Q: The target is a bacterial type II toxin-antitoxin system RelE/ParE family toxin.

Target sequence: MFAVVFTRQAKEDLRRLDKPIAQRVLNKIRWLAENISNITPQPLTGPWQGVYKLRVGPYRVLYTLQTQEQQITILLIRHRSEVYKT

Starting nanobody: QVQLVESGGRLVQTGGSLRLSCAASGDTHSINTMGWFRQAPGKEREFVAAINWYSGSTYYADSVAGRFTISRDNAKNTVALQMNSLKPEDTAIYYCAAHRLGNLSGTYDYWGQGTQVTVSS

Structure prediction before any mutation:
Amino acid sequence: MFAVVFTRQAKEDLRRLDKPIAQRVLNKIRWLAENISNITPQPLTGPWQGVYKLRVGPYRVLYTLQTQEQQITILLIRHRSEVYKT
Amino acid sequence: QVQLVESGGRLVQTGGSLRLSCAASGDTHSINTMGWFRQAPGKEREFVAAINWYSGSTYYADSVAGRFTISRDNAKNTVALQMNSLKPEDTAIYYCAAHRLGNLSGTYDYWGQGTQVTVSS
Repeated sequence: MFAVVFTRQAKEDLRRLDKPIAQRVLNKIRWLAENISNITPQPLTGPWQGVYKLRVGPYRVLYTLQTQEQQITILLIRHRSEVYKT
Repeated sequence: QVQLVESGGRLVQTGGSLRLSCAASGDTHSINTMGWFRQAPGKEREFVAAINWYSGSTYYADSVAGRFTISRDNAKNTVALQMNSLKPEDTAIYYCAAHRLGNLSGTYDYWGQGTQVTVSS
């Protein structure tokens, strides 16, 4: 199971969510940490190369992997309308 | 705000090596990715290399892969580009760029002034 670390911005994003939504996001992040070795992460492009997204309903969790440390870093939690590929 | 200052550009011979450096200052906690771009006279600016601030993962344009190495010193908020086996086509102004964590577009937010690299035949 990978350890999960949140950036300052990700913690702030999580705090702004309604409690039921925040719990769903946290549950899915826990699932990610337990299952990351068995899934194909969805990559981003451009300056977001090496960053992946996790879908939680209408929200997206942007994260990076540090596989040598078995760590997932949660960067942002945003509504899908704010997360575009260019 | 983040300020970026490049250094290290100079004239070198074909086959030579050069190390560029970029110092970041200001709100460096907001950086997601730092990278290098270059622009030769009469050409569009092109991506060279990038490093993710959190994962340390590195990415290279095909034209420089295997010859250039990007690295980061987190303690000093600097990024370096080691350029080996230089060719005349590597001649360009090299720009350091930073992508802000909160910028969800595909654009870089902050740019340095550029440093000239000239590779002679």

A: All structures and binding effects here are computed predictions, not measurements.

Q: Numbering each chain sequentially, binder L101 rests against target W48 and L75, while binder G106 grazes target P47. What do L101->R and G106->H do to affinity?

A: They sharply reduce predicted affinity, and no reliable pose emerges. A charge on a hydrophobic patch or crowding near P47 could be responsible.

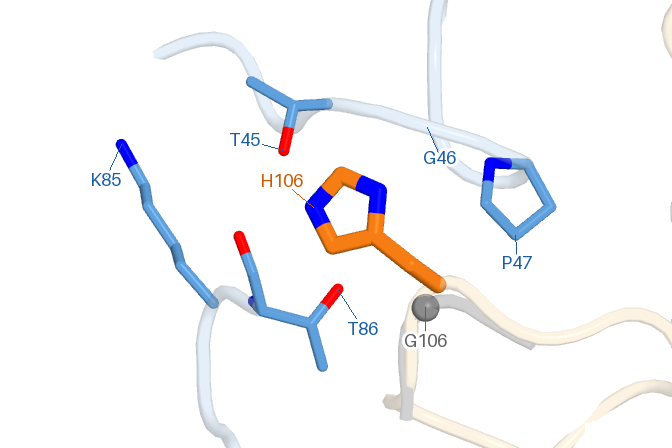
G106->H on the earlier pose, near target P47 and T86, with the old residue gray, the new orange and the target blue. Each close-up shows one of several predicted models, with close polar atoms joined by dashes; a bond that most other predictions lack is treated as absent in the text.

Q: Would H99->W and L104->M make the binder better? The histidine lies against target P47 and W48, the leucine against W48 and E82.

A: Probably not; the variant looks far worse. Its placement is uncertain, so contacts offer no explanation, though tryptophan may be too bulky.

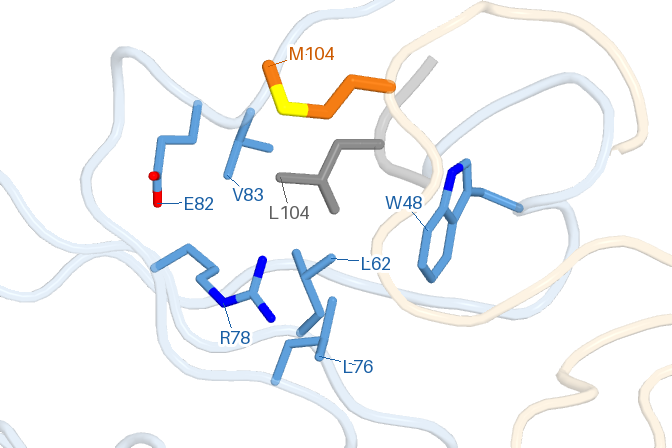
L104->M on the earlier pose, near target W48, L76 and E82.

Q: Assume H99->F is introduced at that same site, with T107->Y, where threonine skims target P47. Is binding predicted to drop?

A: Yes, steeply, with no dependable pose. Phenylalanine, like tryptophan, may fit poorly where the smaller, polar histidine sits, but the added tyrosine could also interfere.

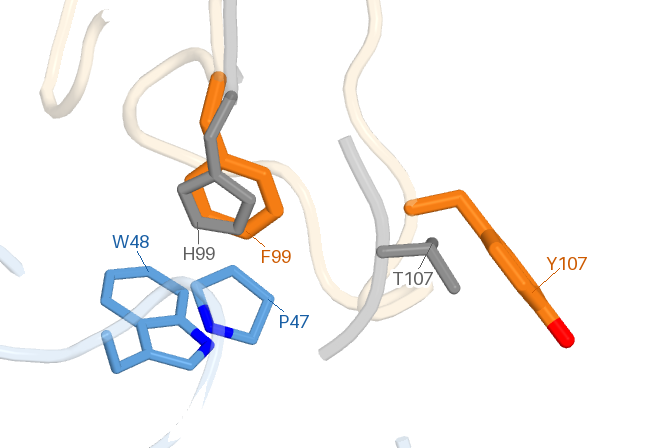
H99->F and T107->Y with target P47 and W48.

Q: Binder Y54 touches target T7, T73 and L75, and its backbone hydrogen-bonds to Q66. Does Y54->L, with L104->K beside target W48 and E82, outperform the incumbent?

A: No, it is predicted to underperform badly, and its pose is unresolved. Losing the aromatic ring or putting a charge beside W48 might spoil the packing.

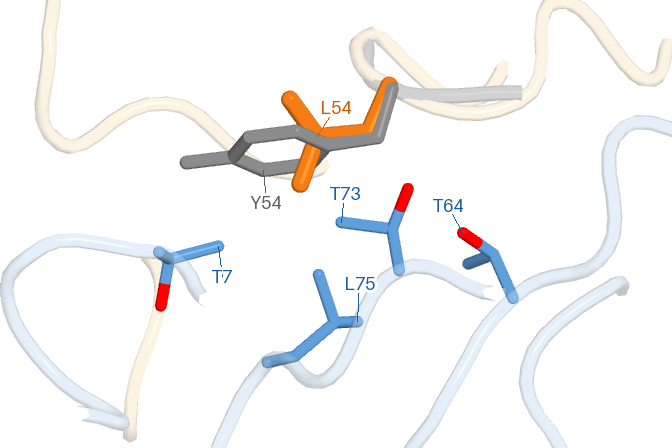
Y54->L on the earlier pose, near target T7, T73 and L75.

Q: How do G106->F and Y108->R affect affinity? The glycine brushes target P47, and the tyrosine leans on it.

A: Predicted affinity plunges, leaving no trustworthy complex. Aromatic rings pack well on proline, so arginine may be a poor replacement, while phenylalanine may lack room.

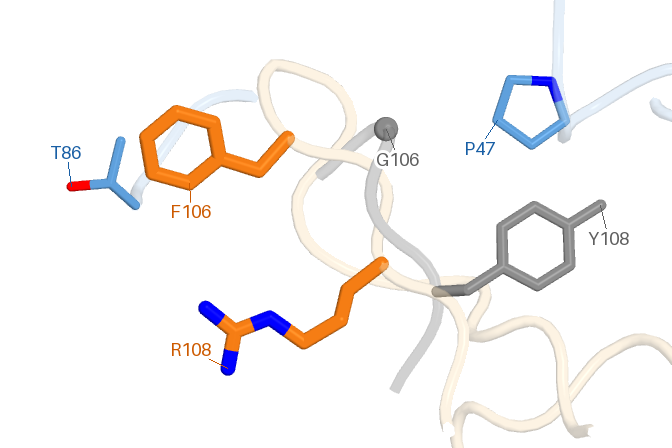
G106->F and Y108->R with target P47 and T86.

Q: Would G102->W and G106->Y improve the binder? These glycines only just reach target R78 and P47, respectively.

A: Probably not; the prediction is far worse, without a settled pose. Large rings replacing flexible glycines could distort CDR3, the binder's third binding loop.

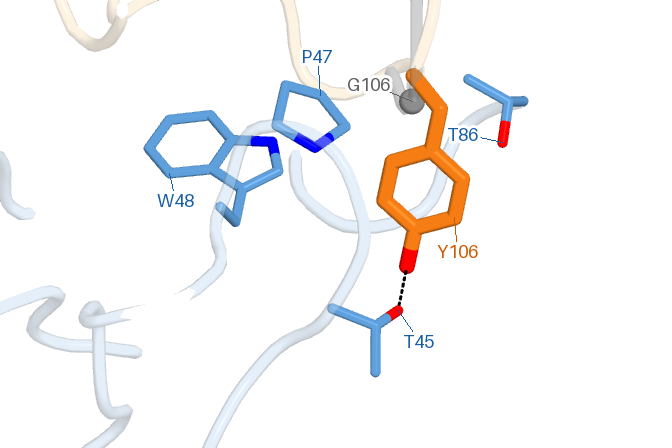
G106->Y with target P47, W48 and T86.

Q: Binder S55 sits against target T64. Suppose S55->N accompanies Y108->F beside target P47. Is binding expected to fall?

A: Yes, heavily, despite the conservative chemistry. There is no reliable structure to show whether the larger amide or the missing tyrosine hydroxyl matters.

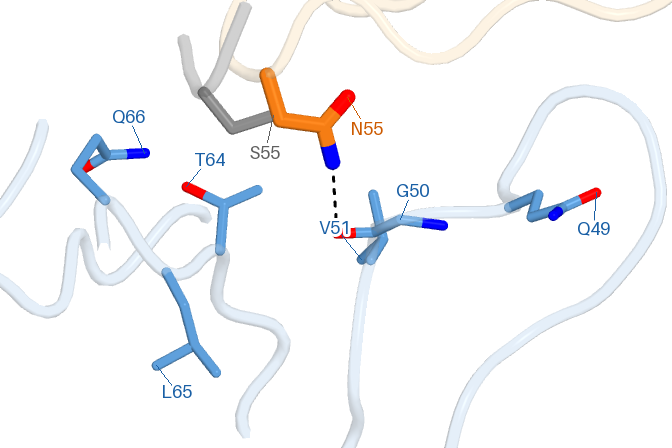
S55->N with target Q49, G50 and T64.

Q: Binder T33 hydrogen-bonds to the backbone of target P47, the proline that binder Y108 touches. Do T33->D and Y108->L beat the incumbent?

A: No, they fall far behind in the prediction and yield no clear pose. Aspartate normally cannot donate a side-chain hydrogen bond, and leucine lacks a flat ring; either might hurt.

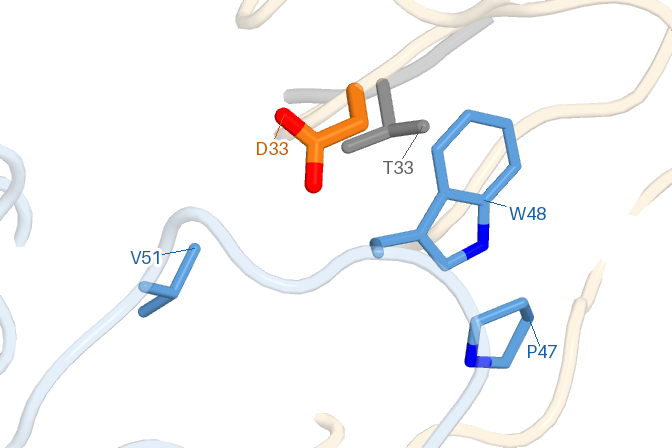
T33->D with target P47, W48 and V51.

Q: What happens to affinity with T33->S, at that same hydrogen bond, and T58->A, where threonine has no lasting target contact?

A: It is predicted to rise, making this variant the incumbent. Binder S33 keeps the bond to target P47, binder A58 stays uninvolved, and binder L101 loses contact with target W48. A smaller hydroxyl side chain seems sufficient, but the contacts don't explain the gain.

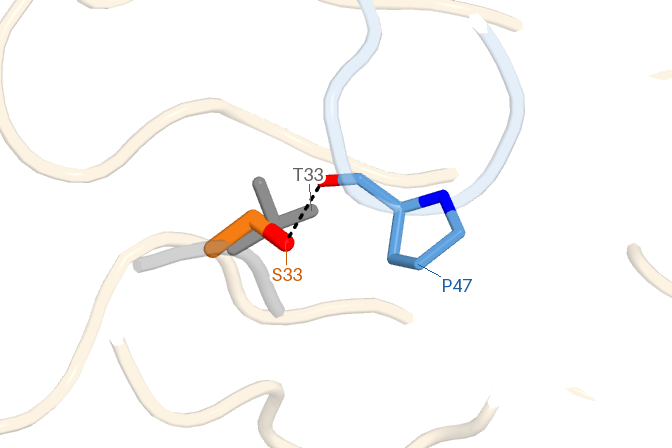
T33->S with target P47.

Q: Would Y54->M and Y108->T help? The first tyrosine meets target T7, T73, L75 and Q66, the second P47.

A: Probably not; this looks far worse. The pose shifts, with binder M54 touching only target L75 and binder T108 hydrogen-bonding to target W48. Binder F37 gains packing, but N32 and S33 lose their bonds to target P47. The tyrosines may help orient the nanobody.

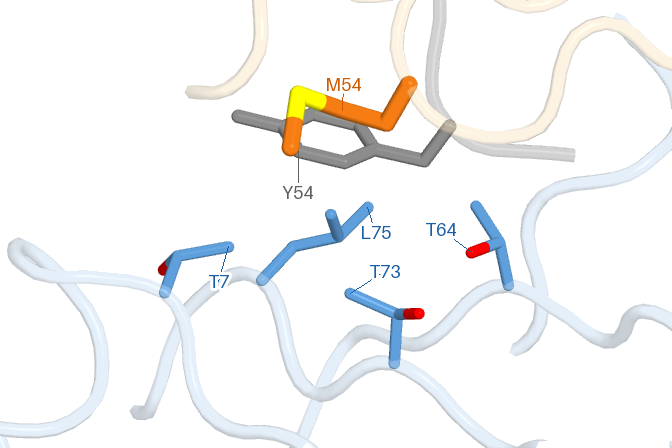
Y54->M with target T7, T73 and L75.

Q: Binder T28 has no persistent target contact, and S105 lightly touches target P47 and W48. With T28->I and S105->G, is binding predicted to drop?

A: No, it's predicted to rise, and both substitutions carry forward. Binder I28 has no steady partner, while G105 grazes target W48 and T86. Binder Y54 gains target T64, binder L101 regains target W48, and binder H29 leaves target R8. Glycine may let CDR3 settle, though neither substitution is tested alone.

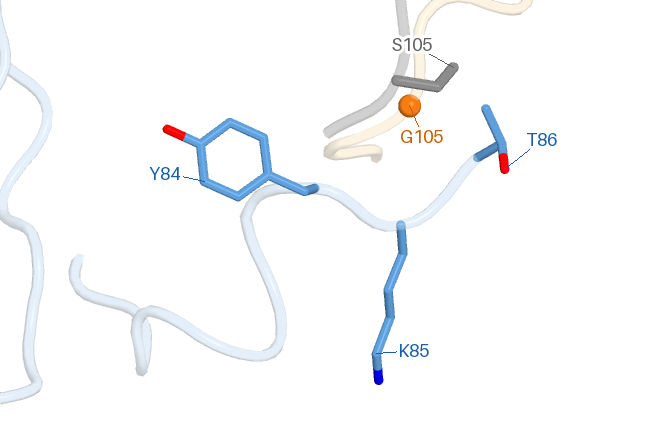
S105->G with target Y84, K85 and T86.

Q: Do Y54->S and Y59->R outperform this incumbent? The first tyrosine now contacts target T7, T64, L75 and Q66; the second covers G46, P47 and Q49.

A: No, predicted binding is far weaker. Binder S54 hydrogen-bonds to target T64 and Q66, and binder R59 to the target's G46 backbone. However, binder N52 and S55 lose bonds to the backbone of target P47 and Q49. The new polar contacts apparently cannot replace those bonds and the aromatic packing.

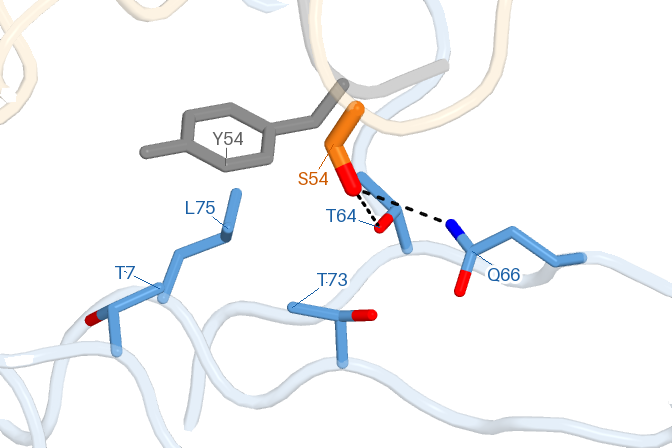
Y54->S with target T7, T64, Q66 and L75.

Q: What do Y59->G, over target G46, P47 and Q49, and G106->A, at the edge of P47, do to affinity?

A: They reduce it in the prediction. Binder A106 now packs against target P47, but binder G59 merely skims target Q49. Losing the ring plausibly outweighs anything the added methyl offers.

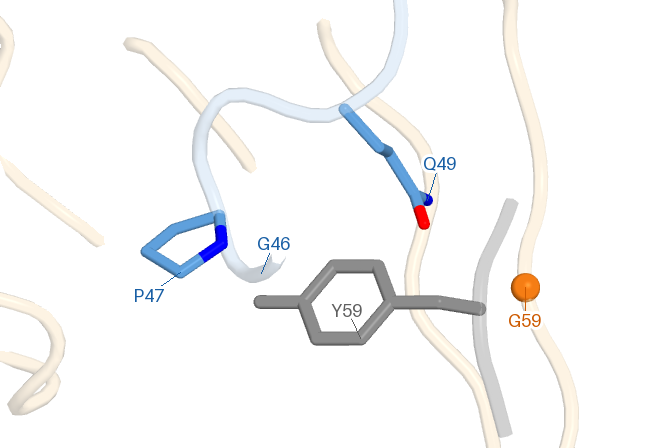
Y59->G with target G46, P47 and Q49.

Q: Would N32->L and A58->N make a better binder? The original asparagine bonds to target P47's backbone and touches W48; the alanine brushes Q49.

A: Probably not; the variant looks much worse. Binder L32 meets target W48 and V51 but loses the hydrogen bond, while binder N58 still only brushes target Q49. Binder N52 and S55 also lose their bonds, suggesting a disrupted polar network.

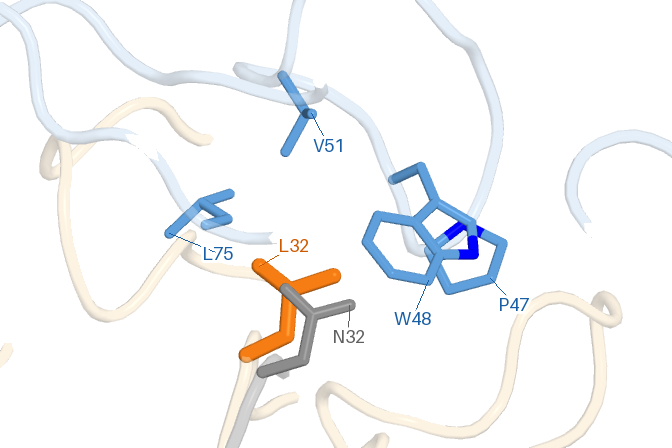
N32->L with target P47, W48 and V51.

Q: Neither binder H29 nor D109 now contacts the target consistently. Given H29->E and D109->E, is binding expected to weaken?

A: No, it's expected to strengthen, and this becomes the incumbent. Binder E29 packs against target R8 and forms a salt bridge with it, while binder E109 has no steady partner. Charge pairing is the likely reason, although the substitutions aren't separated.

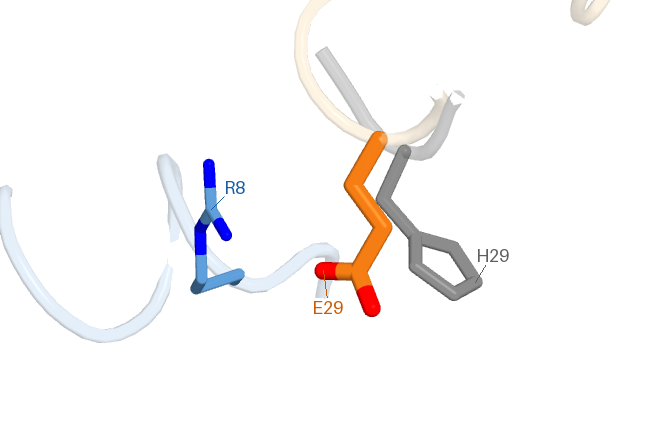
H29->E with target R8.

Q: Do E29->Y, at that salt bridge, and Y54->N, where the ring rests on target T7 and L75, surpass the incumbent?

A: No, they are predicted to trail it badly. Binder Y29 doesn't engage target R8, and binder D27 loses its own salt bridge there. Binder N54 keeps only target L75. Lost charge pairing and reduced packing may both contribute.

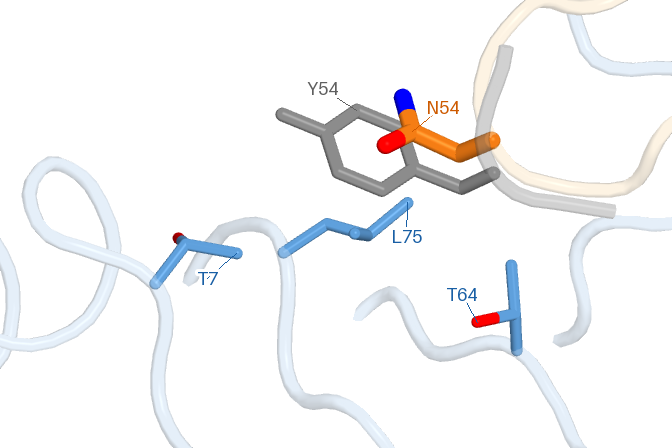
Y54->N with target T7, T64 and L75.

Q: How does affinity respond to S33->A and A58->T? The serine touches and hydrogen-bonds to target P47; the alanine scarcely reaches Q49.

A: Computed affinity falls. Binder A33 keeps the packing without the bond, and T58 remains peripheral, so the missing hydroxyl is the likelier cause.

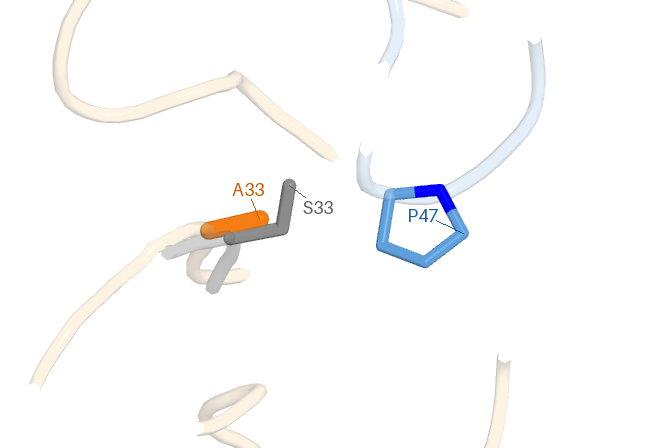
S33->A with target P47.

Q: Would S55->R and Y59->T be an improvement? The serine bonds to target Q49's backbone and touches G50; the tyrosine spans G46, P47 and Q49.

A: Probably not; the prediction is far worse, with no convincing pose. Arginine may crowd the target loop, and threonine may cover too little of it.

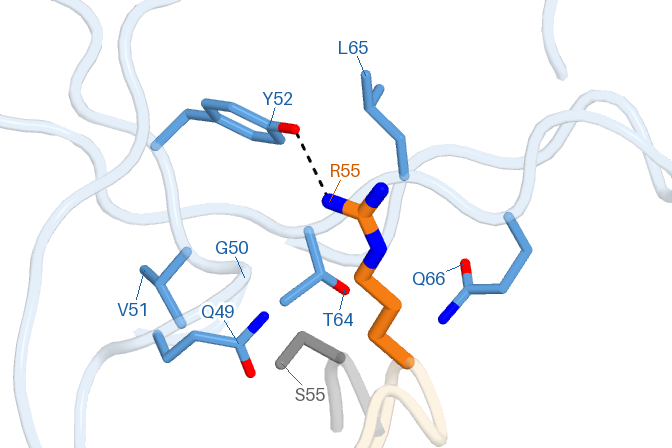
S55->R with target Q49, G50 and T64.

Q: Binder L101 contacts target Q9, W48 and L75; binder L104 contacts target L76, R78, E82 and V83. With L101->M and L104->I, is binding predicted to drop?

A: Yes, it is. Binder M101 trades target L75 for L76. Binder I104 gains packing and a backbone hydrogen bond with target W48 but loses E82 and V83. Shape appears to matter even among hydrophobic residues.

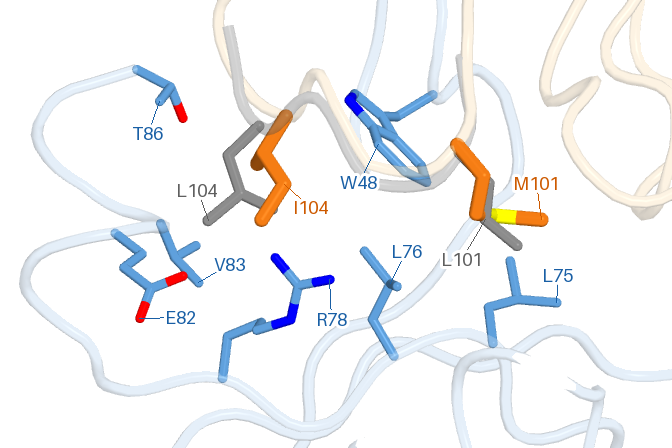
L101->M and L104->I with target W48, L75, L76, E82 and V83.

Q: Which design is best overall?

A: The incumbent carrying T28->I, H29->E, T33->S, T58->A, S105->G and D109->E. It is predicted to bind far better than the start, with a confidently modelled interface.

Its sequence: QVQLVESGGRLVQTGGSLRLSCAASGDIESINSMGWFRQAPGKEREFVAAINWYSGSAYYADSVAGRFTISRDNAKNTVALQMNSLKPEDTAIYYCAAHRLGNLGGTYEYWGQGTQVTVSS

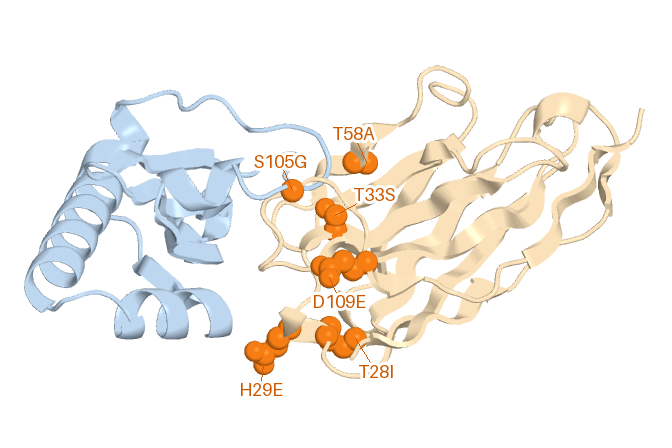
The final complex, with the target pale blue, the binder pale orange and side chains that differ from the start as orange spheres.

Q: What does this target want from a binder?

A: The predictions favor a close fit around the target loop from G46 to G50. Small polar binder residues N32, S33, N52 and S55 hydrogen-bond to its backbone, while the rings of Y59, H99 and Y108 surround target P47. Nearby, they favor binder Y54 against target T7 and L75, leucines at binder 101 and 104, and acidic side chains at binder 27 and 29 facing target R8.

Because substitutions come in pairs, single-position preferences remain inferences. Still, the predictions favor keeping glycine at binder 102, 105 and 106, and argue against adding bulk in CDR3, replacing its leucines with charged residues, removing the interface tyrosines or giving up hydrogen bonds to the target loop.